# Designing an antibody Fv against an NlpC/P60 family protein

The surface the binder covers is a patch of strands, loops and short helices, with hydrophobic, polar and charged side chains close together. It belongs to an NlpC/P60 family protein from uncultured Megasphaera sp., and the sequence used may be a single domain of it. All structures and binding effects here are predictions, not measurements, and may be mistaken.

Target: MIGEELIGTPYRRGGRDPRMGLDCYGLVVALYRLRGIRIADIAERLSGGEWQQVNSPAIYDLVLLGATHCGLYIPCGRLLHTTKETGAVLAPLTVYRPMISGYYHYMGGNND

Starting Fv: VH: EVQLVQSGAEVKKPGSSVKVSCKASGYTFTNDLLHWVRQAPGQSLEWIGYINTEYGISDYNQKFKNRATLTVDNPTNTAYMELSSLRSEDTAFYYCVNHNIFSHYWGQGTLVTVSS VL: DIQLTQSPSTLSASVGDRVTITCRASESIDEDIGEGLTWFQQKPGKAPKLLMYAADKLASGVPSRFSGSGSGTEFTLTISSLQPDDFATYYCQQLSLTSMSFGQGTKVEVK

The two are predicted to dock like this:
């Protein structure tokens, strides 16, 4: 799994630098950078321009929880996300199923 | 094009129930949180609750917890809000809302009038 | 939950005026879009229309005469030169994980 080294990174509201801490959007940006993919900050693009909603998540797809919280899908049914209490952690997605508000696949870079 | 299309206006008597529908067009509800919000004439917006459209699990503003019921019928891509034991102060426009960092869709609103 | 209080409740203004509306939160709001403050415009008989998100970012299609600012507990919406189309009611909103909070609204009406 790419991004395993991000586990345990402290939570930081607005954080975008793994050395200083990350919020949920910063975690997504940081993981995609480790994959060699430079994405626009999701928080700056409300509609998500380069993100397409999908019915089922693939590895590293974005999982939206509620209105604003997000994480990354990891097989088999796991969520990589960050919270104030835990920092970055890998958790069972089943715990969060009632709050799932969408799955999004990144289409930038190599789409089309 | 994505739309949330709600049922038409209703006139109800105190003590009865109303059920407002909200049909998604241009997308499927799967893995969505759909909120319900109301606005009494001349008043502010008031959050009623949400429903997870995949699992049918809902939660409510405490004010409405004993009177509101949110449901979804996935085959018809339609959500419902039922409000029971209606009172005159329940007269309002009722909206279904999909609002998150990727989605900004409000239904057109349904006027529910409660009068004796 | 965070409570939002707007001021003024009603504002009389003329076309061309600079209009400022404030929203105060009971607890600090993160400046980032994910938990940031949102502004809506609503005209009679219509659903609310998104104006601003993340306190200071303009929604698509919104004229540049609208601007937002603020952080923590105090936020403002400014219309630099009021136009006839801008007479409406304005709401601030905060999004939490699964719920929404709304200000009570500010009606901008013709003087």
């Amino acid at each position: 799994m790419i991004g395993e080294e991000l586990i345990g990174t402290p939570y930081r509201r607005g954080g975008r630098d793994p050395r200083m801490g990350l919020d949920c959007y910063g975690l997504v940006v940081a993981l995609y950078r480790l994959r060699g993919i430079r994405i626009a900050d999701i928080a700056e693009r409300l509609s998500g321009g380069e993100w397409q909603q999908v019915n089922s998540p693939a590895i590293y797809d974005l999982v939206l929880l509620g209105a604003t919280h997000c994480g990354l899908y990891i097989p088999c049914g796991r969520l990589l996300h960050t919270t104030k209490e835990t920092g970055a952690v890998l958790a069972p997605l089943t715990v969060y199923r009632p709050m799932i508000s969408g799955y999004y696949h990144y289409m930038g870079g190599n789409n089309d | 094009e994505v739309q949330l299309v709600q049922s038409g206006a209703e006139v109800k008597k105190p003590g009865s129930s109303v059920k407002v529908s909200c049909k998604a067009s241009g997308y499927t509800f799967t893995n969505d949180l759909l909120h319900w919000v109301r606005q009494a004439p001349g008043q502010s917006l008031e959050w009623i609750g949400y429903i997870n459209t995949e699992y049918g699990i809902s939660d409510y503003n405490q004010k409405f917890k004993n009177r509101a019921t949110l449901t979804v019928d996935n085959p018809t891509n339609t959500a419902y809000m039922e409000l029971s034991s209606l009172r005159s102060e329940d007269t309002a426009f009722y909206y279904c809302v999909n609002h998150n960092i990727f989605s900004h869709y409000w239904g057109q609103g349904t006027l529910v009038t409660v009068s004796s | 939950d965070i409570q939002l209080t707007q001021s003024p409740s009603t504002l009389s203004a003329s076309v061309g005026d600079r209009v400022t509306i404030t929203c105060r939160a009971s607890e600090s709001i993160d400046e980032d879009i994910g938990e940031g403050l949102t502004w809506f415009q609503q005209k009679p008989g219509k659903a609310p229309k998104l104006l601003m998100y993340a306190a200071d970012k303009l929604a698509s299609g919104v004229p540049s005469r609208f601007s937002g600012s603020g952080s923590g507990t105090e936020f403002t919406l400014t219309i630099s030169s009021l136009q006839p189309d801008d007479f409406a009611t304005y709401y601030c909103q905060q999004l939490s994980l699964t719920s929404m909070s709304f200000g009570q609204g500010t009606k901008v009406e013709v003087k």

Binder residues are labelled VH or VL, and numbering runs sequentially along each chain instead of following an antibody scheme. Each round mutates the running best and is compared with it. The starting design cannot be placed reliably on the target, so its residues have no contacts we can trust.

Round 1. The mutations are VH L33I in CDR-H1, VH S103N in CDR-H3, VL D30E in CDR-L1 and VL L95R in CDR-L3. Predicted affinity falls. The variant has no dependable placement either, so contacts cannot tell us whether the new positive charge or one of the milder changes is responsible.

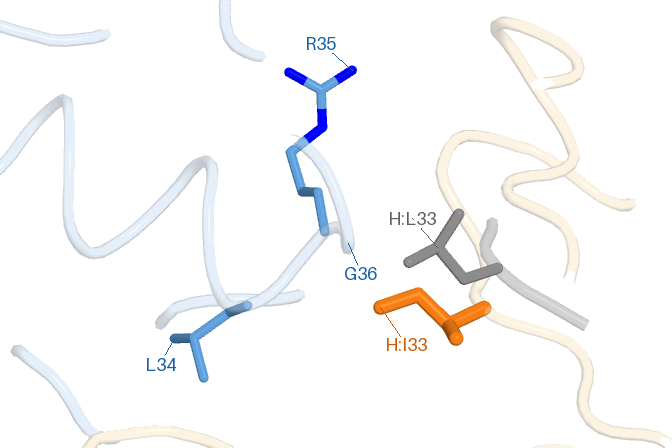
VH L33I near target L34, R35 and G36, with the old binder overlaid on the new pose; close-ups show old side chains in gray, new ones in orange and target residues in blue. In every panel, a dashed line is a polar contact in that particular model; a bond that most other predictions lack is treated as absent in the text.

Round 2. VH D32Y and L33V alter CDR-H1, VH Y50F removes a hydroxyl from CDR-H2, and VL D30N neutralizes an acid. The result is a poorer predicted binder. Its position on the target remains uncertain, and the four effects cannot be separated.

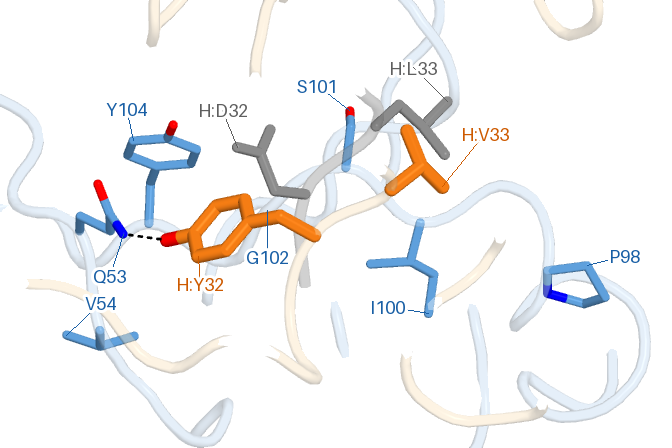
VH L33V and D32Y with target Q53, V54, P98 and I100 to G102.

Round 3. VH D32Y is tested alone, exchanging a small acid for a large aromatic ring. The modelled interaction gets weaker. Tyrosine is evidently unhelpful in this background, though without a settled pose we cannot say why.

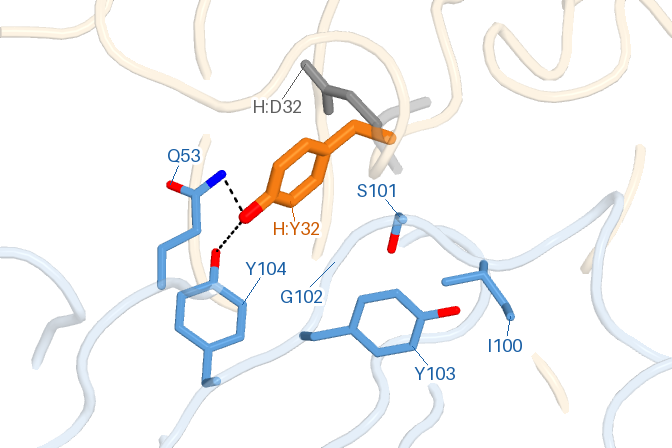
VH D32Y with target Q53, I100 to G102, Y103 and Y104.

Round 4. VH D32Y now accompanies VL D30S and two mutations that shorten CDR-L3 side chains, VL L97V and T98S. The set is predicted to weaken binding, and no trustworthy pose emerges. The tyrosine may contribute, given round 3, and the VL changes do not rescue it.

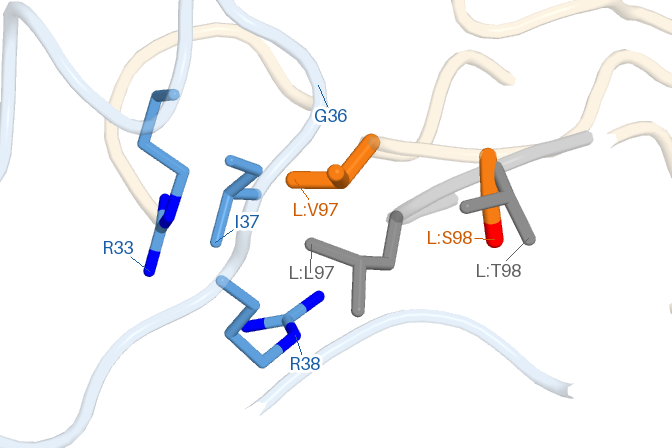
VL L97V and T98S near target R33, G36, I37 and R38, with the old binder overlaid on the new pose.

Round 5. VH L33S makes a CDR-H1 position small and polar, VH Y55K puts a positive charge in CDR-H2, and VL L97Y puts a ring in CDR-L3. Predicted affinity falls. With the placement still unresolved, there is no structural explanation, and the starting design remains the running best.

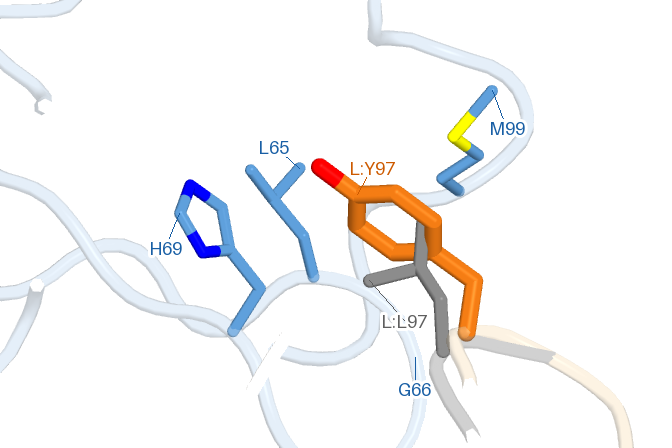
VL L97Y with target L65, G66, H69 and M99.

Round 6. VL L97M replaces a branched CDR-L3 side chain with a longer, unbranched one. The modelled interaction gets stronger, and the Fv now settles into a well-defined pose. VL M97 lies against target H69 and M99, while its backbone hydrogen-bonds to target T68. Flexible methionine probably fits between these neighbours more easily than leucine does. Valine and tyrosine brought no such gain, although neither was tested alone. This variant becomes the running best.

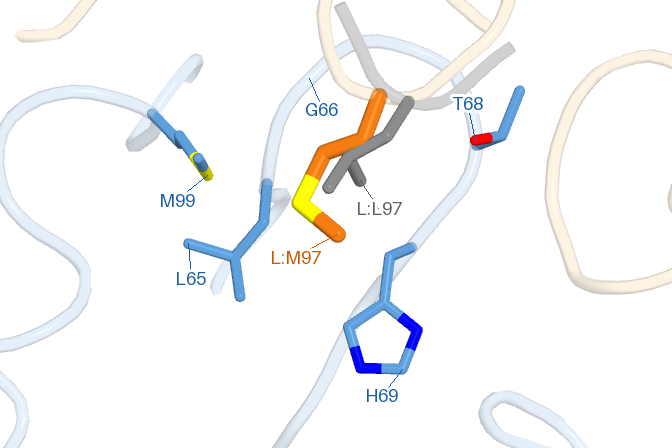
VL L97M with target L65, G66, T68, H69 and M99.

Round 7. VL Y53F removes the hydroxyl from a framework tyrosine that rests on target L46. Predicted affinity is essentially unchanged. Phenylalanine keeps the contact, suggesting that the ring is what matters. Elsewhere, VH F102 reaches target G48, the VL G34 backbone bonds to target T68, and VL D32 loses its close approach to the like-charged target D23, all without net benefit. The mutation is not carried forward.

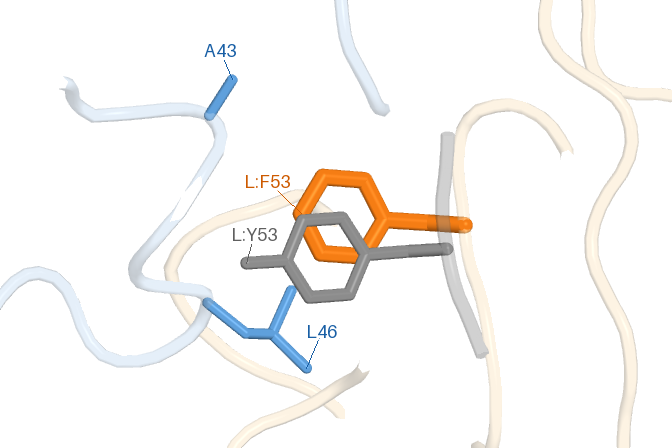
VL Y53F with target A43 and L46, with the old binder overlaid on the new pose.

Round 8. VH L33I, VH F102G and VL D32G are made together. VH L33 contacts target G66, M99 and S101, and VH F102, in CDR-H3, sits among target W51, L62, L64 and Y104. VL D32 touches target C24 and hydrogen-bonds to its backbone, but lies near the acidic target D23. Predicted affinity falls sharply, and the defined pose is lost. Taking a whole ring out of a hydrophobic cluster is a likely cause, though the other two mutations may share the cost.

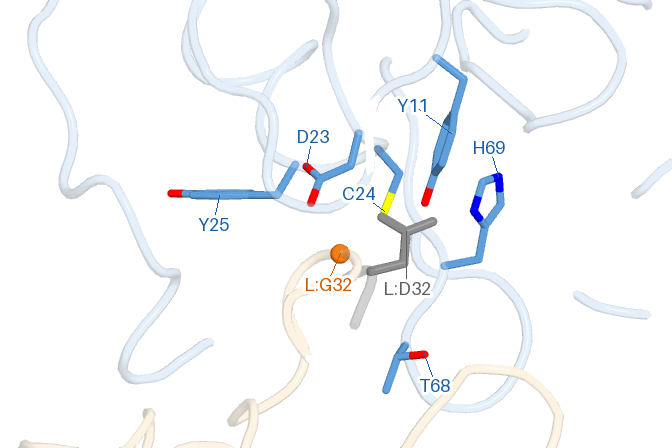
VL D32G with target Y11, D23, C24, Y25, T68 and H69.

Round 9. VL E35S shortens and neutralizes a CDR-L1 glutamate that leans on target T68. The modelled interaction holds steady. Serine touches the same threonine, so the negative charge appears to add little. The running best keeps its glutamate.

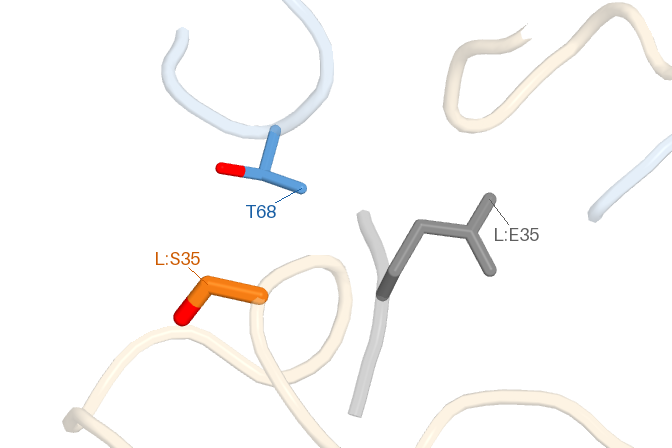
VL E35S beside target T68.

Round 10. VH D32L makes hydrophobic a residue that only grazes target I100 and S101. Predicted binding stays about level, and the mutation is dropped. Leucine brushes those two residues and target Q53, probably burying too little surface to matter. The earlier penalty for tyrosine may reflect its bulk or the different background.

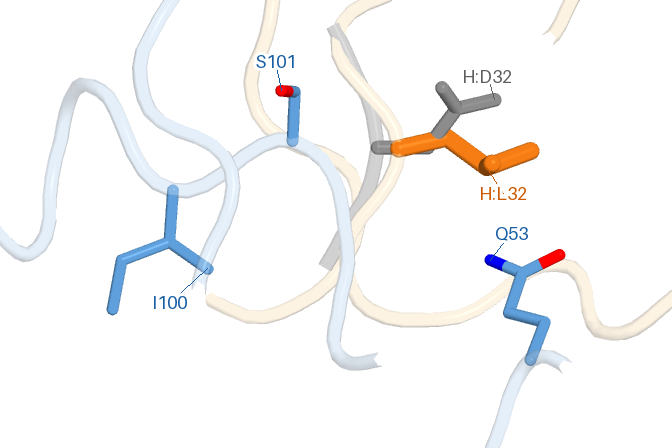
VH D32L with target Q53, I100 and S101.

Round 11. VH Y55S cuts back a CDR-H2 tyrosine that lies against target R97. The variant is a much poorer predicted binder and can no longer be placed reliably. Since this is a single mutation, the loss belongs to this position. An aromatic face suits arginine's long chain and flat, charged tip, and serine is presumably too small to replace it.

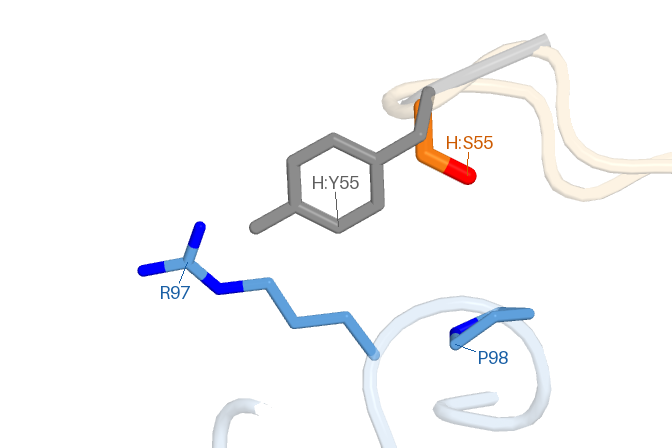
VH Y55S with target R97 and P98, with the variant overlaid on the earlier pose.

Round 12. VH F102Y adds a hydroxyl to the ring among target W51, L62, L64 and Y104. VL D32T replaces the aspartate bonded to the target C24 backbone, and VL I33Y enlarges an isoleucine touching target C24, Y25, I42, H69 and C70. The modelled interaction gets far weaker, leaving no credible pose. A buried hydroxyl, a lost hydrogen bond or a crowded CDR-L1 could each be the reason.

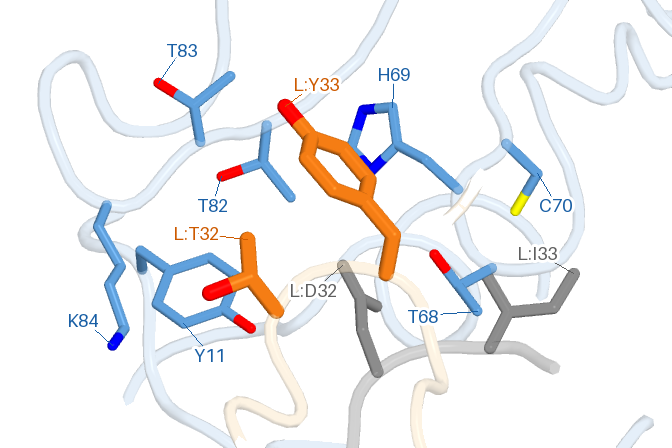
VL I33Y and D32T with target Y11, T68, H69, C70 and T82 to K84, with the variant overlaid on the earlier pose.

Round 13. The mutations are VH T30S, VH I57Y, VL I33G and VL E35F. VH T30 skims target Q53 and N55, and VH I57, in CDR-H2, touches target P98. VL I33 has the broad contacts just described, and VL E35 meets target T68. Predicted affinity rises, and all four are carried forward. VH Y57 spans target R97 and P98, while VL F35 reaches target Y25, A43 and T68. VH S30 and VL G33 make only faint contact. In addition, VH Y50 gains a hydrogen bond to the target P98 backbone and VH F102 reaches target G48, while VH N52 stops resting on target P98. The new rings may more than repay the loss of the isoleucine's contacts in CDR-L1, but no mutation can be credited individually.

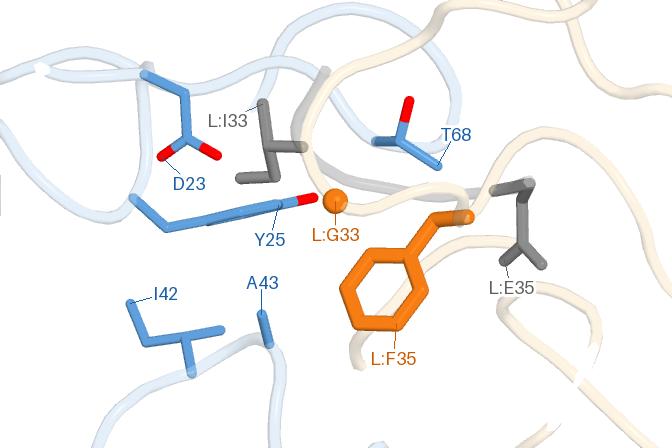
VL I33G and E35F with target D23, Y25, I42, A43 and T68, with the old binder overlaid on the new pose.

Round 14. VH L34I changes a CDR-H1 residue with no lasting target contact, and VL S96G trims a CDR-L3 serine that brushes target A67. They come with VL Y53F, whose tyrosine now touches target R45 and L46 and hydrogen-bonds to the L46 backbone. The combination is predicted to strengthen binding and becomes the running best. VL F53 retains only the contact with target L46, and neither VH I34 nor VL G96 touches the target consistently. These contacts do not explain the gain. Because VL Y53F alone was neutral earlier, a change in loop shape or flexibility is one possibility.

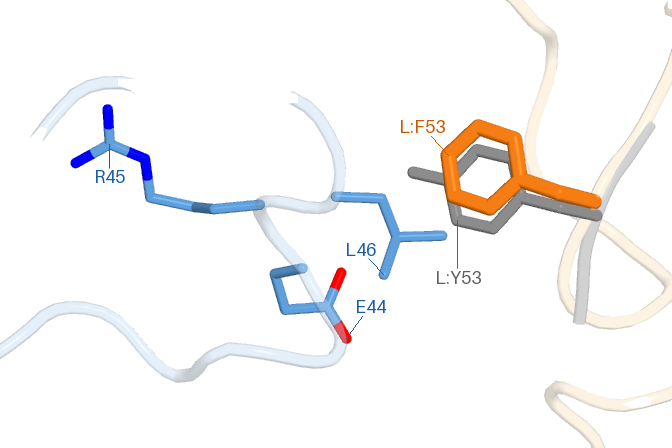
VL Y53F with target E44, R45 and L46.

Round 15. VH N52T replaces a CDR-H2 asparagine that hydrogen-bonds to the backbone of target R97 and I100. The modelled interaction gets weaker. Threonine only glances against target P98 and I100, probably being too short to bridge the two backbone groups as the amide does. Other contacts shift too: VH N31, for example, loses its backbone pairing with target G102 and gains a bond to target Q53. Asparagine stays.

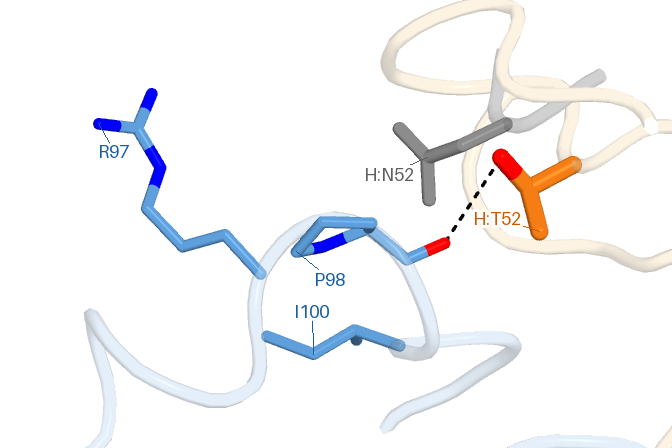
VH N52T with target R97, P98 and I100.

Round 16. VL G36Y adds a ring in CDR-L1, where glycine makes slight contact with target T68. Predicted affinity hardly moves. Tyrosine rests more fully on the threonine, but neighbouring VL F35 loses its contact with target L46, so the two changes may cancel. The running best is unchanged.

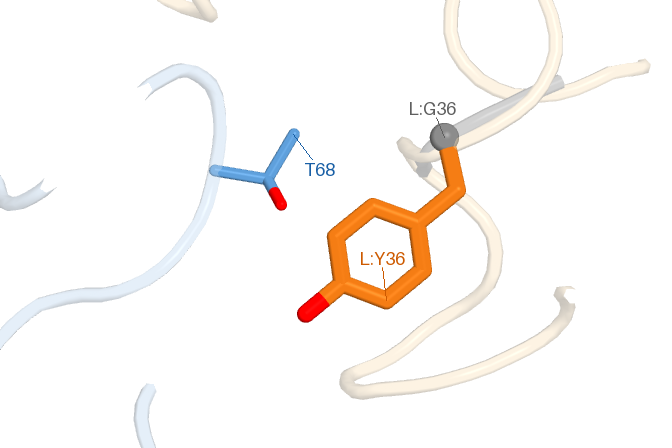
VL G36Y beside target T68.

Round 17. VH N31D, VH N52D and VL G33D introduce three acids, and VL F53T removes the ring on target L46. VH N31 bonds to the backbones of target N55 and G102 and touches target Y103. VH N52 bridges the backbone of target R97 and I100, and VL G33 lies at the edge of target D23. The set is predicted to weaken binding greatly, and the pose becomes unreliable. Unlike asparagine, an aspartate side chain cannot donate hydrogen bonds to backbone carbonyls, and VL D33 could repel target D23. Both are plausible costs, as is the lost ring, but none is isolated.

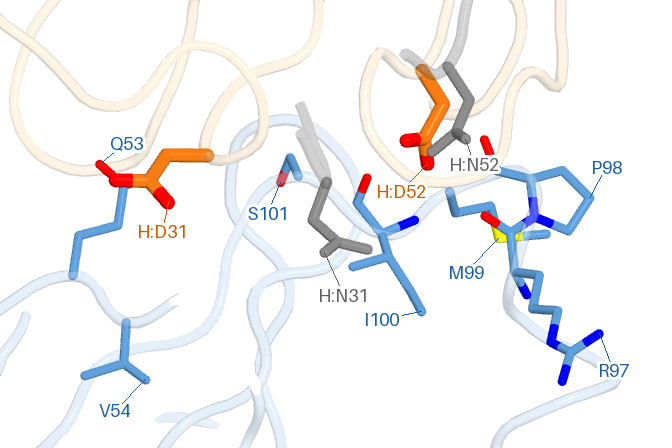
VH N31D and N52D with target Q53, V54 and R97 to S101, with the variant overlaid on the earlier pose.

Round 18. VH Y55F and Y57D alter the two tyrosines on target R97, the second of which also covers target P98. In CDR-H3, VH N100A shortens a residue touching target L64 and A67. VH I101L reshapes one that contacts target Y25, L64 and T68 and pairs, backbone to backbone, with target A67. This is a far poorer predicted binder, with no stable placement. Losing a ring and disturbing the fit of CDR-H3 could both contribute, and an acid offered near the arginine does not save the combination.

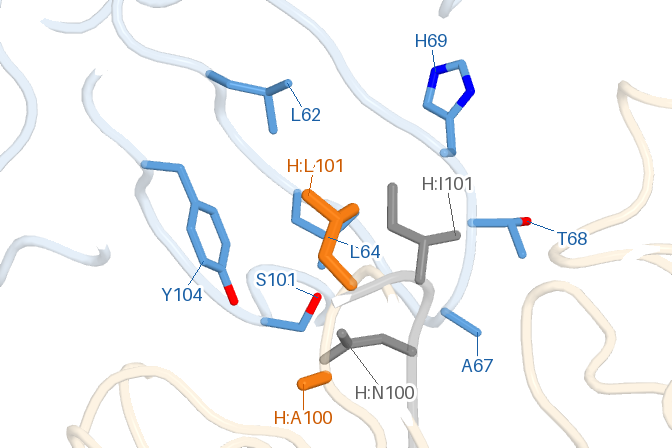
VH I101L and N100A with target L62, L64, A67, T68, H69, S101 and Y104, with the variant overlaid on the earlier pose.

The best design overall comes from round 14. It carries VH T30S, L34I and I57Y with VL I33G, E35F, Y53F, S96G and L97M. It is a far better predicted binder than the start, and its interface is modelled with confidence.

Final Fv: VH: EVQLVQSGAEVKKPGSSVKVSCKASGYTFSNDLIHWVRQAPGQSLEWIGYINTEYGYSDYNQKFKNRATLTVDNPTNTAYMELSSLRSEDTAFYYCVNHNIFSHYWGQGTLVTVSS VL: DIQLTQSPSTLSASVGDRVTITCRASESIDEDGGFGLTWFQQKPGKAPKLLMFAADKLASGVPSRFSGSGSGTEFTLTISSLQPDDFATYYCQQLGMTSMSFGQGTKVEVK

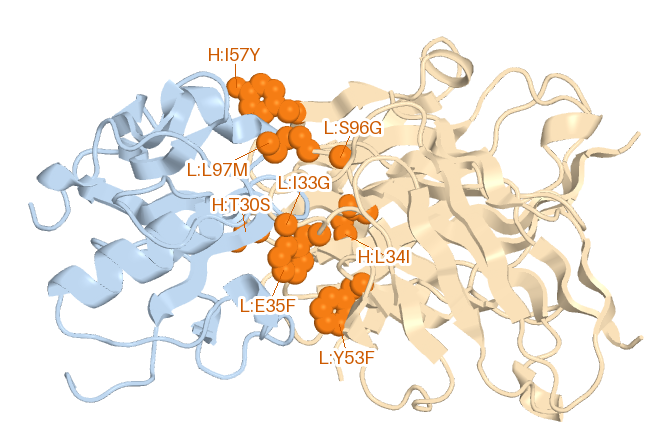
The final complex, with the target in pale blue, the binder in pale orange and side chains that differ from the start as orange spheres.

For this target, the predictions favor a flexible hydrophobic side chain, methionine, at VL 97, against target L65, H69 and M99. They also favor tyrosine at VH 55 on target R97, and an amide at VH 52 to bridge the nearby target backbone. These three preferences rest on single mutations.

Support for the rest comes from grouped mutations and modelled contacts. It points to phenylalanine at VH 102 against target W51, L62 and Y104, and to aromatic rings at VH 57, VL 35 and VL 53. VH L33 and I101 add hydrophobic contact, while VH N31 and Y50 bond to the target backbone. VL D32 hydrogen-bonds to target Y11 and H69 despite the nearby target D23, and VL K57 forms a salt bridge with target E44, a pairing no round tests.

The predictions argue against shrinking the well-placed rings, replacing backbone-bonding asparagines, or adding several acids at once. Extra bulk at lightly touching positions, such as VH 32 and VL 36, brings no predicted gain.